Engineer: The target is inositol-phosphate phosphatase: MLRVAMSHPDYTTPEQKRALLGLAEPGVEARPCGSAGLEYLAVARGDLDAVAFSWELAWDHAAGLLLVTEAGGAHLTVAGEPFRITGPNVLPFTAARDEATARRIRELLT

The starting binder is a nanobody: QVQLQESGGGLVQPGGSLRLSCAASGFTLSNYAMGWFRQAPGKEREFVAASVSLLGLTNYADSVKGRFTISTDNAKNTVYLQMNSLNSGDTAVYYCAAGRSRRIYGGEPSGDNYWGQGTQVTVSS

In silico complex, binder last:
């Protein structure tokens, strides 16, 4: 069971919602993101397996992505590239507890 | 094990309303997309409506937009189809489906879906 925090439906366009359809699948327990920073901390601590986000603003991601990578995790866009703080990225992207989990989440999203 | 049970079908006059129910067991609604499909005699099973409650997404066939509403009650693990302004073209067996979000939301019937037994809706004057 993969535990995933995703872009909150209240703050996404229909197109952004459709890009996350793959998370409504057996074996995934997805929930709306509360606070991006706290979700990244949860991934780094092992309380959450991954995040899947549909936005790029560097202010929301820079510290969290560092926490995840320093804890042994990885991040990956749906295009198969690492997320770039300066952009542009093909969205959504995932940041996960390890590389295998990041690849698994990317597969669900594509 | 996943089970789907439809109810609420029947005979209704043109212009009338009917609400179908689909009780799901063996899974949590947020893990699947839910859909309604229908099949009239001599026709292929066709998409009616879909809901992906996790994402707050719904989709409708053009022929039912504005007349039909899909909804969910997570506490009862049940999906509904409210059908208003019914006409003879809506006569069919209605099936509840659960499955992969991309296929159900996209209106694609699949053998991999979980299917209910169907409930007959007949619109006749």

Where do they meet?

Analyst: With each chain numbered sequentially, the binder's CDR2 loop lays Val52, Leu54, Leu55 and Leu57 over a largely hydrophobic patch around target Met6, Leu20, Leu21 and Ala24. CDR1 meets target Glu25 and Pro26, while CDR3 reaches target Arg18, Leu21 and the helix end at Leu108 and Leu109. Every structure and binding outcome here is a computational prediction, not a measurement.

Engineer: Each trial mutates the best binder so far, the reference. What does Ser30→Met + Leu54→Tyr do?

Analyst: Ser30 in CDR1 grazes target Ala24, and Leu54 nestles among target Met6, Leu23, Ala24 and Ala30. The pair brings a large predicted loss, with no reliable placement of the binder. Tyrosine may be too bulky there, though its effect is not isolated.

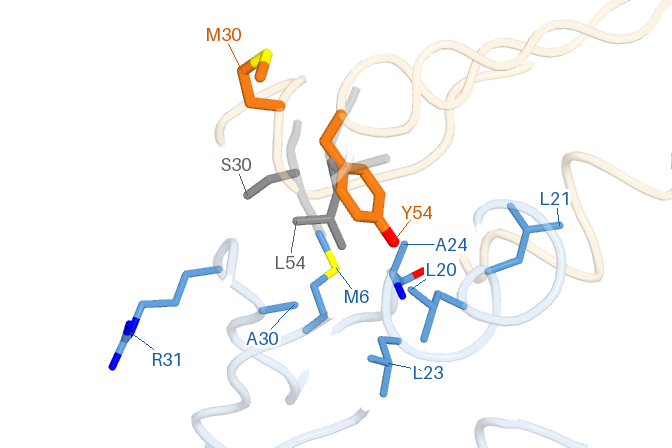
Leu54→Tyr + Ser30→Met near target Met6, Leu23 and Ala24, with old side chains gray, new ones orange and target residues blue. Only one of the repeated predictions is pictured each time, with dashes for its possible hydrogen bonds; the discussion ignores those that don't recur across predictions.

Engineer: And Leu57→Ile?

Analyst: Leu57 lies against target Lys17, Arg18 and Leu21. The modelled interaction gets weaker, and the pose becomes uncertain. Isoleucine is similarly hydrophobic but branches nearer the backbone, so shape probably matters against this helix.

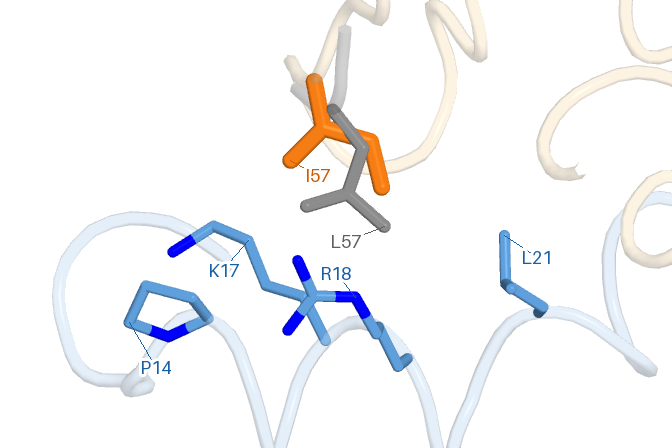
Leu57→Ile beside target Lys17, Arg18 and Leu21.

Engineer: What about Ser101→Ala in CDR3?

Analyst: Ser101 touches target Leu21 and hydrogen-bonds to its backbone. The mutation gives a large predicted gain and enters the reference. Ala101 contacts target Leu21 and Ala24, making a backbone-to-backbone hydrogen bond with the latter. Removing the hydroxyl may let the two main chains pair directly.

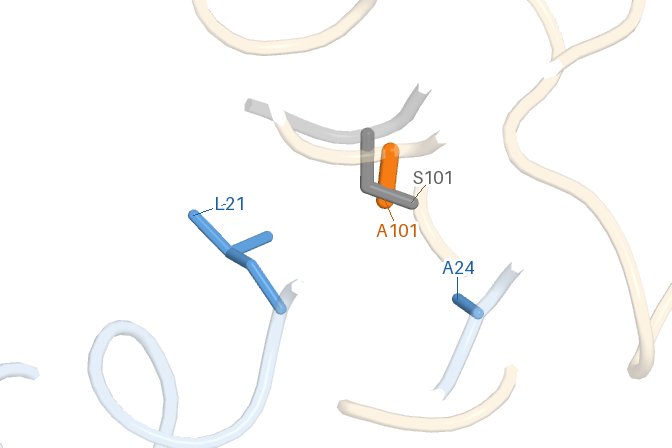
Ser101→Ala with target Leu21 and Ala24.

Engineer: How does Tyr32→Phe + Leu55→Tyr fare?

Analyst: Tyr32 in CDR1 rests on target Pro26, and Leu55 covers target Met6, Leu20 and Leu21. The combination is predicted to be strongly deleterious, leaving no dependable pose. A ring at 55 may crowd the patch, but the hydroxyl lost at 32 could also matter.

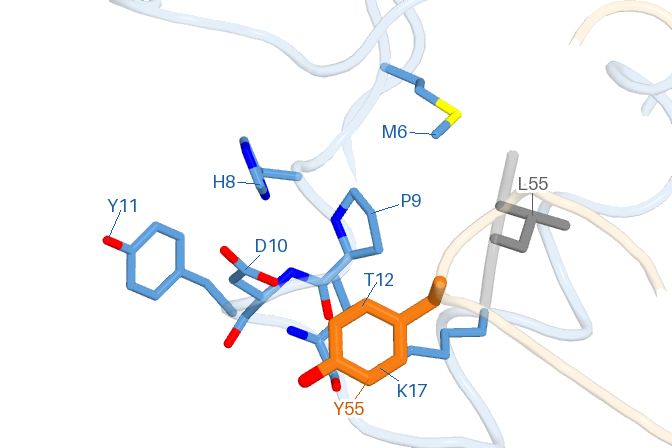
Leu55→Tyr laid onto the earlier pose, near target Met6, Pro9 and Lys17.

Engineer: What happens with Leu54→Pro?

Analyst: Leu54 fills the space between target Met6, Leu23, Ala24 and Ala30. The predicted loss is large, and no clear pose emerges. Proline has less reach and restricts the backbone, so both packing and loop shape probably suffer.

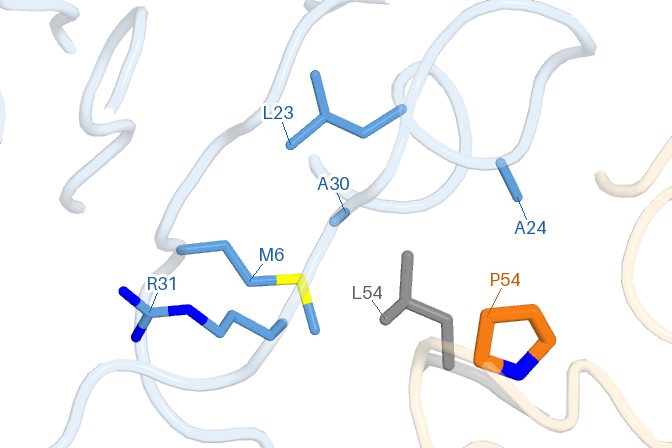
Leu54→Pro among target Met6, Leu23, Ala24 and Ala30.

Engineer: And Asn31→Tyr + Leu57→Gln + Tyr105→Asp?

Analyst: Asn31 in CDR1 pairs backbones with target Glu25, Leu57 touches target Lys17 and Arg18, and Tyr105 in CDR3 covers target Arg18 and Leu21. The modelled interaction gets much weaker, without a trustworthy pose. Polar replacements may strip packing from the helix, but no single mutation can be blamed.

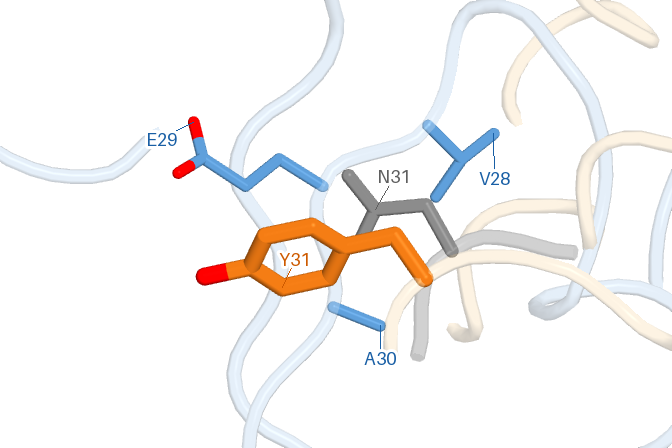
Asn31→Tyr laid onto the earlier pose, beside target Val28, Glu29 and Ala30.

Engineer: What comes of Leu57→Gly + Ala101→Pro + Arg102→Val?

Analyst: Leu57 meets target Lys17 and Arg18, and Ala101 bonds to target Ala24. Arg102 in CDR3 touches target Leu21 and hydrogen-bonds to the backbone of target Leu108 and Leu109. A large predicted loss follows, with the placement unresolved. Glycine lacks a side chain, proline an amide hydrogen and valine a side-chain donor, so each could contribute.

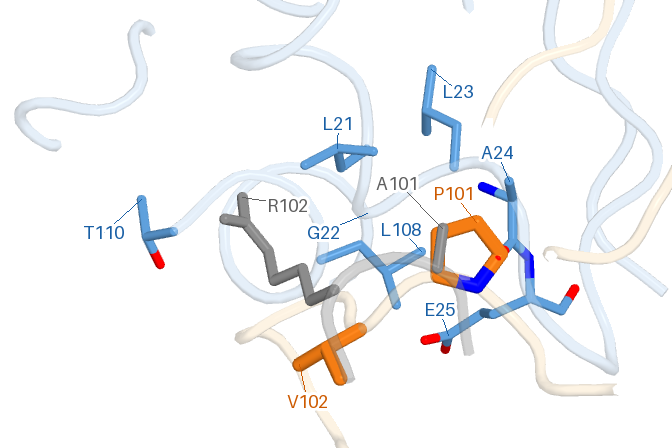
Arg102→Val + Ala101→Pro laid onto the earlier pose, near target Leu21, Ala24 and Leu108.

Engineer: What does Arg100→Glu do?

Analyst: Arg100 in CDR3 leans on target Glu25. Reversing its charge is predicted to be deleterious. Glu100 finds no lasting contact, and binder Ala101 loses its backbone bond to target Ala24. Repulsion from target Glu25 plausibly displaces the loop.

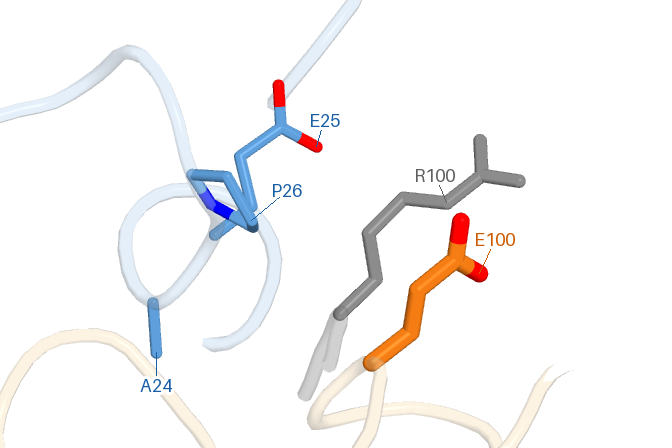
Arg100→Glu near target Ala24, Glu25 and Pro26.

Engineer: How about Tyr32→Phe + Leu55→Phe?

Analyst: Tyr32 sits on target Pro26, and Leu55 on target Met6, Leu20 and Leu21. The modelled interaction gets far weaker. Both rings keep those contacts, Phe55 adds target Lys17, and binder Arg100 and Arg102 gain polar bonds. However, binder Leu57 loses target Arg18, and binder Tyr105 loses target Arg18 and Leu21. Extra bulk may unseat these neighbours from the helix, though the change at 32 could share the blame.

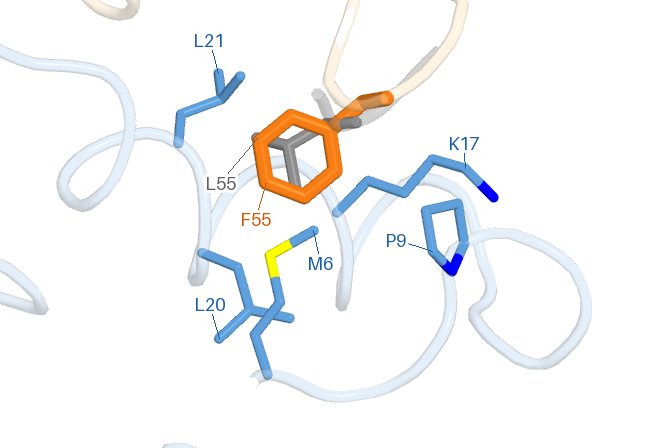
Leu55→Phe with target Met6, Lys17, Leu20 and Leu21.

Engineer: And Ala33→Gly + Gly56→Asp + Arg102→Lys?

Analyst: Ala33 in CDR1 brushes target Ala24, Gly56 in CDR2 has no stable partner, and Arg102 reaches target Leu21, Leu108 and Leu109. Together the mutations yield a predicted gain, and all three join the reference. Gly33 still brushes target Ala24. Lys102 touches target Leu21 and Gly22 and bonds to the backbone of target Leu108 and Thr110. Asp56 meets target Pro9 but sits near the like-charged target Asp10, while binder Ala101 loses target Leu21. These mixed changes leave the cause unclear.

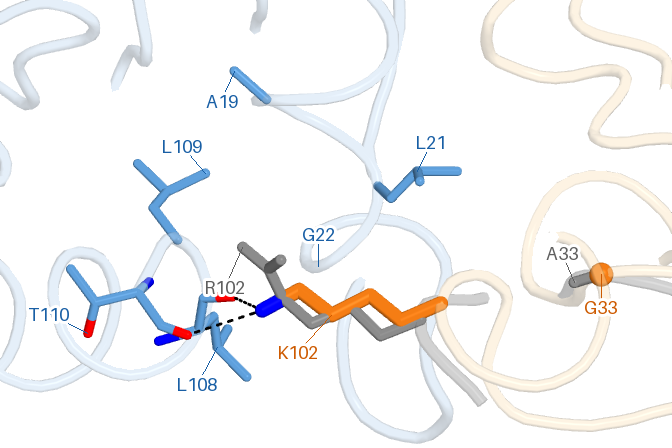
Arg102→Lys + Ala33→Gly with target Leu21, Gly22, Leu108 and Thr110.

Engineer: What follows from Ser30→Tyr + Lys102→Arg?

Analyst: Ser30 skims target Ala24, and Lys102 has the contacts just described. The modelled interaction gets stronger, making this the reference. Tyr30 lightly meets target Ala30 and Pro32, Arg102 keeps only the bond to target Leu108, and binder Asn31 gains a hydrogen bond to the backbone of target Ala30. CDR1 may sit better, though neither mutation is isolated.

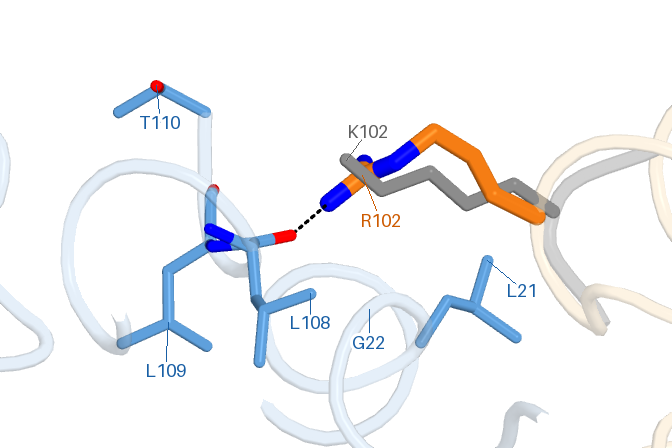
Lys102→Arg near target Leu21, Leu108 and Thr110.

Engineer: What about Arg102→Glu?

Analyst: Arg102 hydrogen-bonds to the backbone of target Leu108. The mutation causes a predicted loss. Glu102 touches target Leu21 instead, while binder Arg100 gains a salt bridge to target Glu25. Glutamate cannot donate to the carbonyls exposed at a helix end, which probably explains the cost.

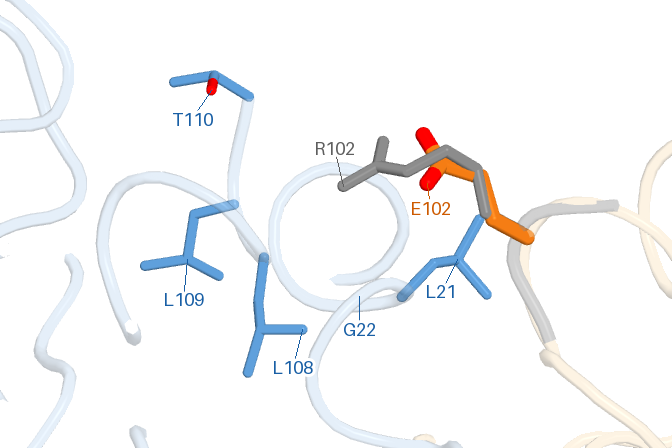
Arg102→Glu near target Leu21, Leu108 and Leu109.

Engineer: And Leu55→Pro?

Analyst: Leu55 now spans target Met6, Lys17, Leu20 and Leu21. Proline is predicted to be highly deleterious, and the binder has no convincing placement. The small, rigid ring likely covers less of the patch and distorts CDR2.

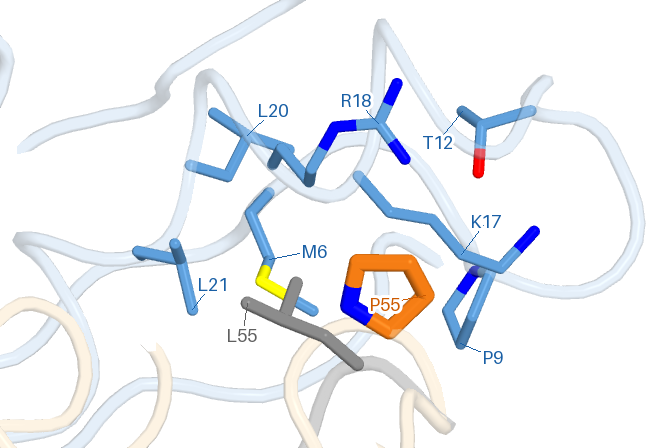
Leu55→Pro laid onto the earlier pose, by target Met6, Lys17, Leu20 and Leu21.

Engineer: What is the effect of Gly33→Arg + Gly99→Val + Tyr105→Arg?

Analyst: Gly33 skims target Ala24, Gly99 in CDR3 grazes target Ala24, Glu25 and Pro26, and Tyr105 rests on target Arg18 and Leu21. The modelled interaction gets much weaker, and its geometry is uncertain. The glycine sites may have little room for side chains, and Arg105 could repel target Arg18.

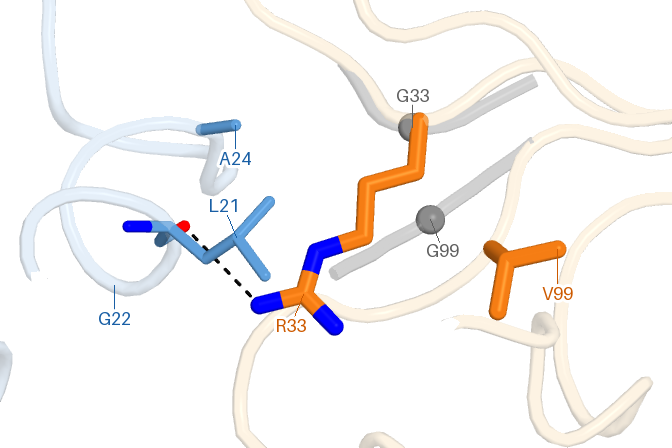
Gly33→Arg + Gly99→Val near target Leu21, Gly22 and Ala24.

Engineer: How does Leu55→Val + Leu57→Phe + Gly99→Arg compare?

Analyst: Between them, the leucines cover target Met6, Lys17, Arg18, Leu20 and Leu21, while Gly99 just reaches target Ala24 through Pro26. There is a large predicted loss and no reliable pose. Reshaped CDR2 packing or crowding at 99 could be responsible.

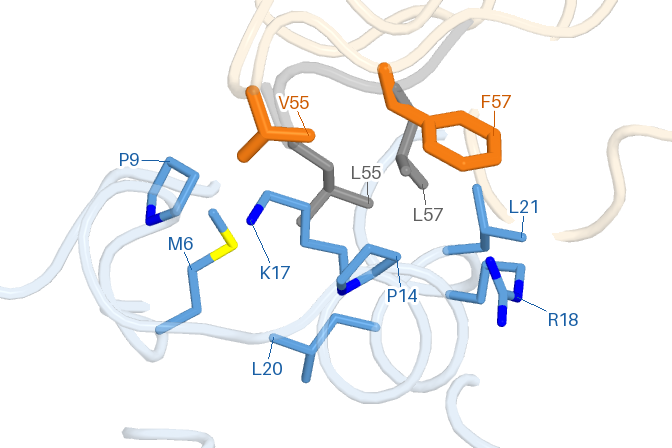
Leu55→Val + Leu57→Phe laid onto the earlier pose, near target Met6, Lys17, Arg18 and Leu21.

Engineer: And Tyr30→Ile + Arg100→Tyr?

Analyst: Tyr30 brushes target Ala30 and Pro32, and Arg100 lies against target Glu25. This pair is predicted to be strongly deleterious. Tyr100 touches target Glu25 and Pro26, but Ile30 has no lasting partner, and binder Asn31 loses its bond to target Ala30. That bond or the missing positive charge may explain it.

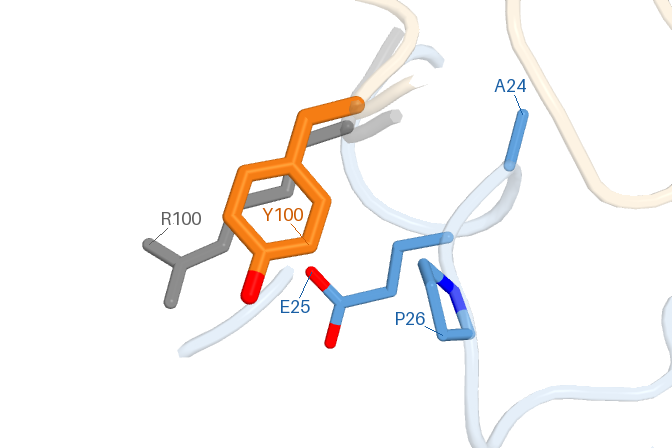
Arg100→Tyr beside target Ala24, Glu25 and Pro26.

Engineer: What does Asn31→Leu + Tyr32→Glu + Tyr105→Val do?

Analyst: Asn31 bonds to the backbone of target Glu25 and Ala30, Tyr32 covers target Pro26, and Tyr105 meets target Arg18 and Leu21. A large predicted loss results. Leu31 and Glu32 make only glancing contacts, and Val105 keeps just target Leu21. Binder Val52 and Leu54 also lose target Leu21 and Leu23, respectively, suggesting that the loosening spreads to CDR2.

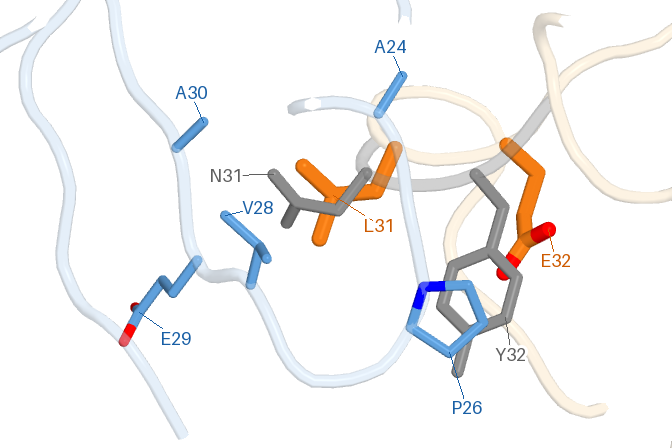
Asn31→Leu + Tyr32→Glu near target Ala24, Pro26 and Ala30.

Engineer: How does Leu54→Pro fare in the current reference?

Analyst: Leu54 now contacts target Met6, Leu23, Ala24, Ala30 and Arg31. Again the modelled interaction gets far weaker. Pro54 only skims target Met6, Pro9, Ala24 and Ala30. Binder Arg100 gains a salt bridge to target Glu25 and binder Arg102 a bond to target Ala19, but these apparently cannot replace the leucine's packing.

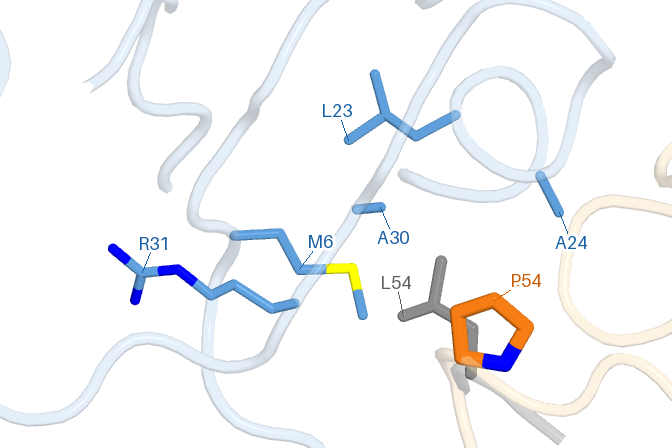
Leu54→Pro among target Met6, Leu23, Ala24, Ala30 and Arg31.

Engineer: Which design comes out best?

Analyst: The one carrying Ser30→Tyr + Ala33→Gly + Gly56→Asp + Ser101→Ala, with a confidently modelled interface and a large predicted gain over the start: QVQLQESGGGLVQPGGSLRLSCAASGFTLYNYGMGWFRQAPGKEREFVAASVSLLDLTNYADSVKGRFTISTDNAKNTVYLQMNSLNSGDTAVYYCAAGRARRIYGGEPSGDNYWGQGTQVTVSS

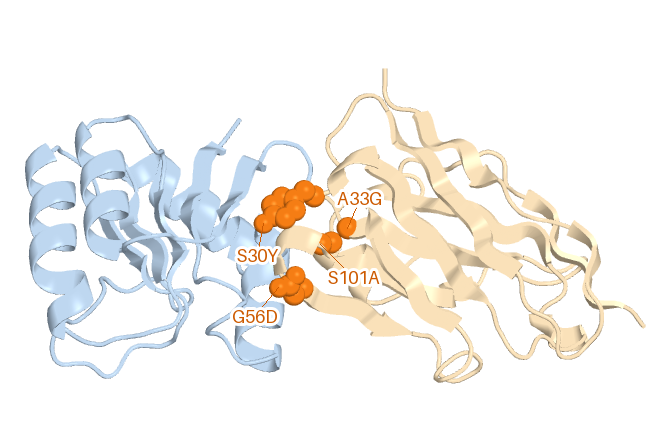
The whole final complex, target pale blue and binder pale orange, with side chains that differ from the start as orange spheres.

Engineer: So what does this target want from a binder?

Analyst: The predictions favor leucines at binder positions 54, 55 and 57 over the patch around target Met6 and Leu21, flanked by binder Tyr32 on target Pro26 and binder Tyr105 on target Arg18 and Leu21. They also favor hydrogen bonds to the target's backbone: binder Ala101, the only mutation shown to help alone, with target Ala24; binder Asn31 with target Glu25 and Ala30; and arginine or lysine at binder 102 with target Leu108. Binder Arg100 suits target Glu25.

On the binder, they disfavor proline at 54 or 55, isoleucine at 57 and glutamate at 100 or 102. Aromatic rings replacing the CDR2 leucines and bulk at 33 or 99 also look unfavorable, though that evidence comes only from combined mutations.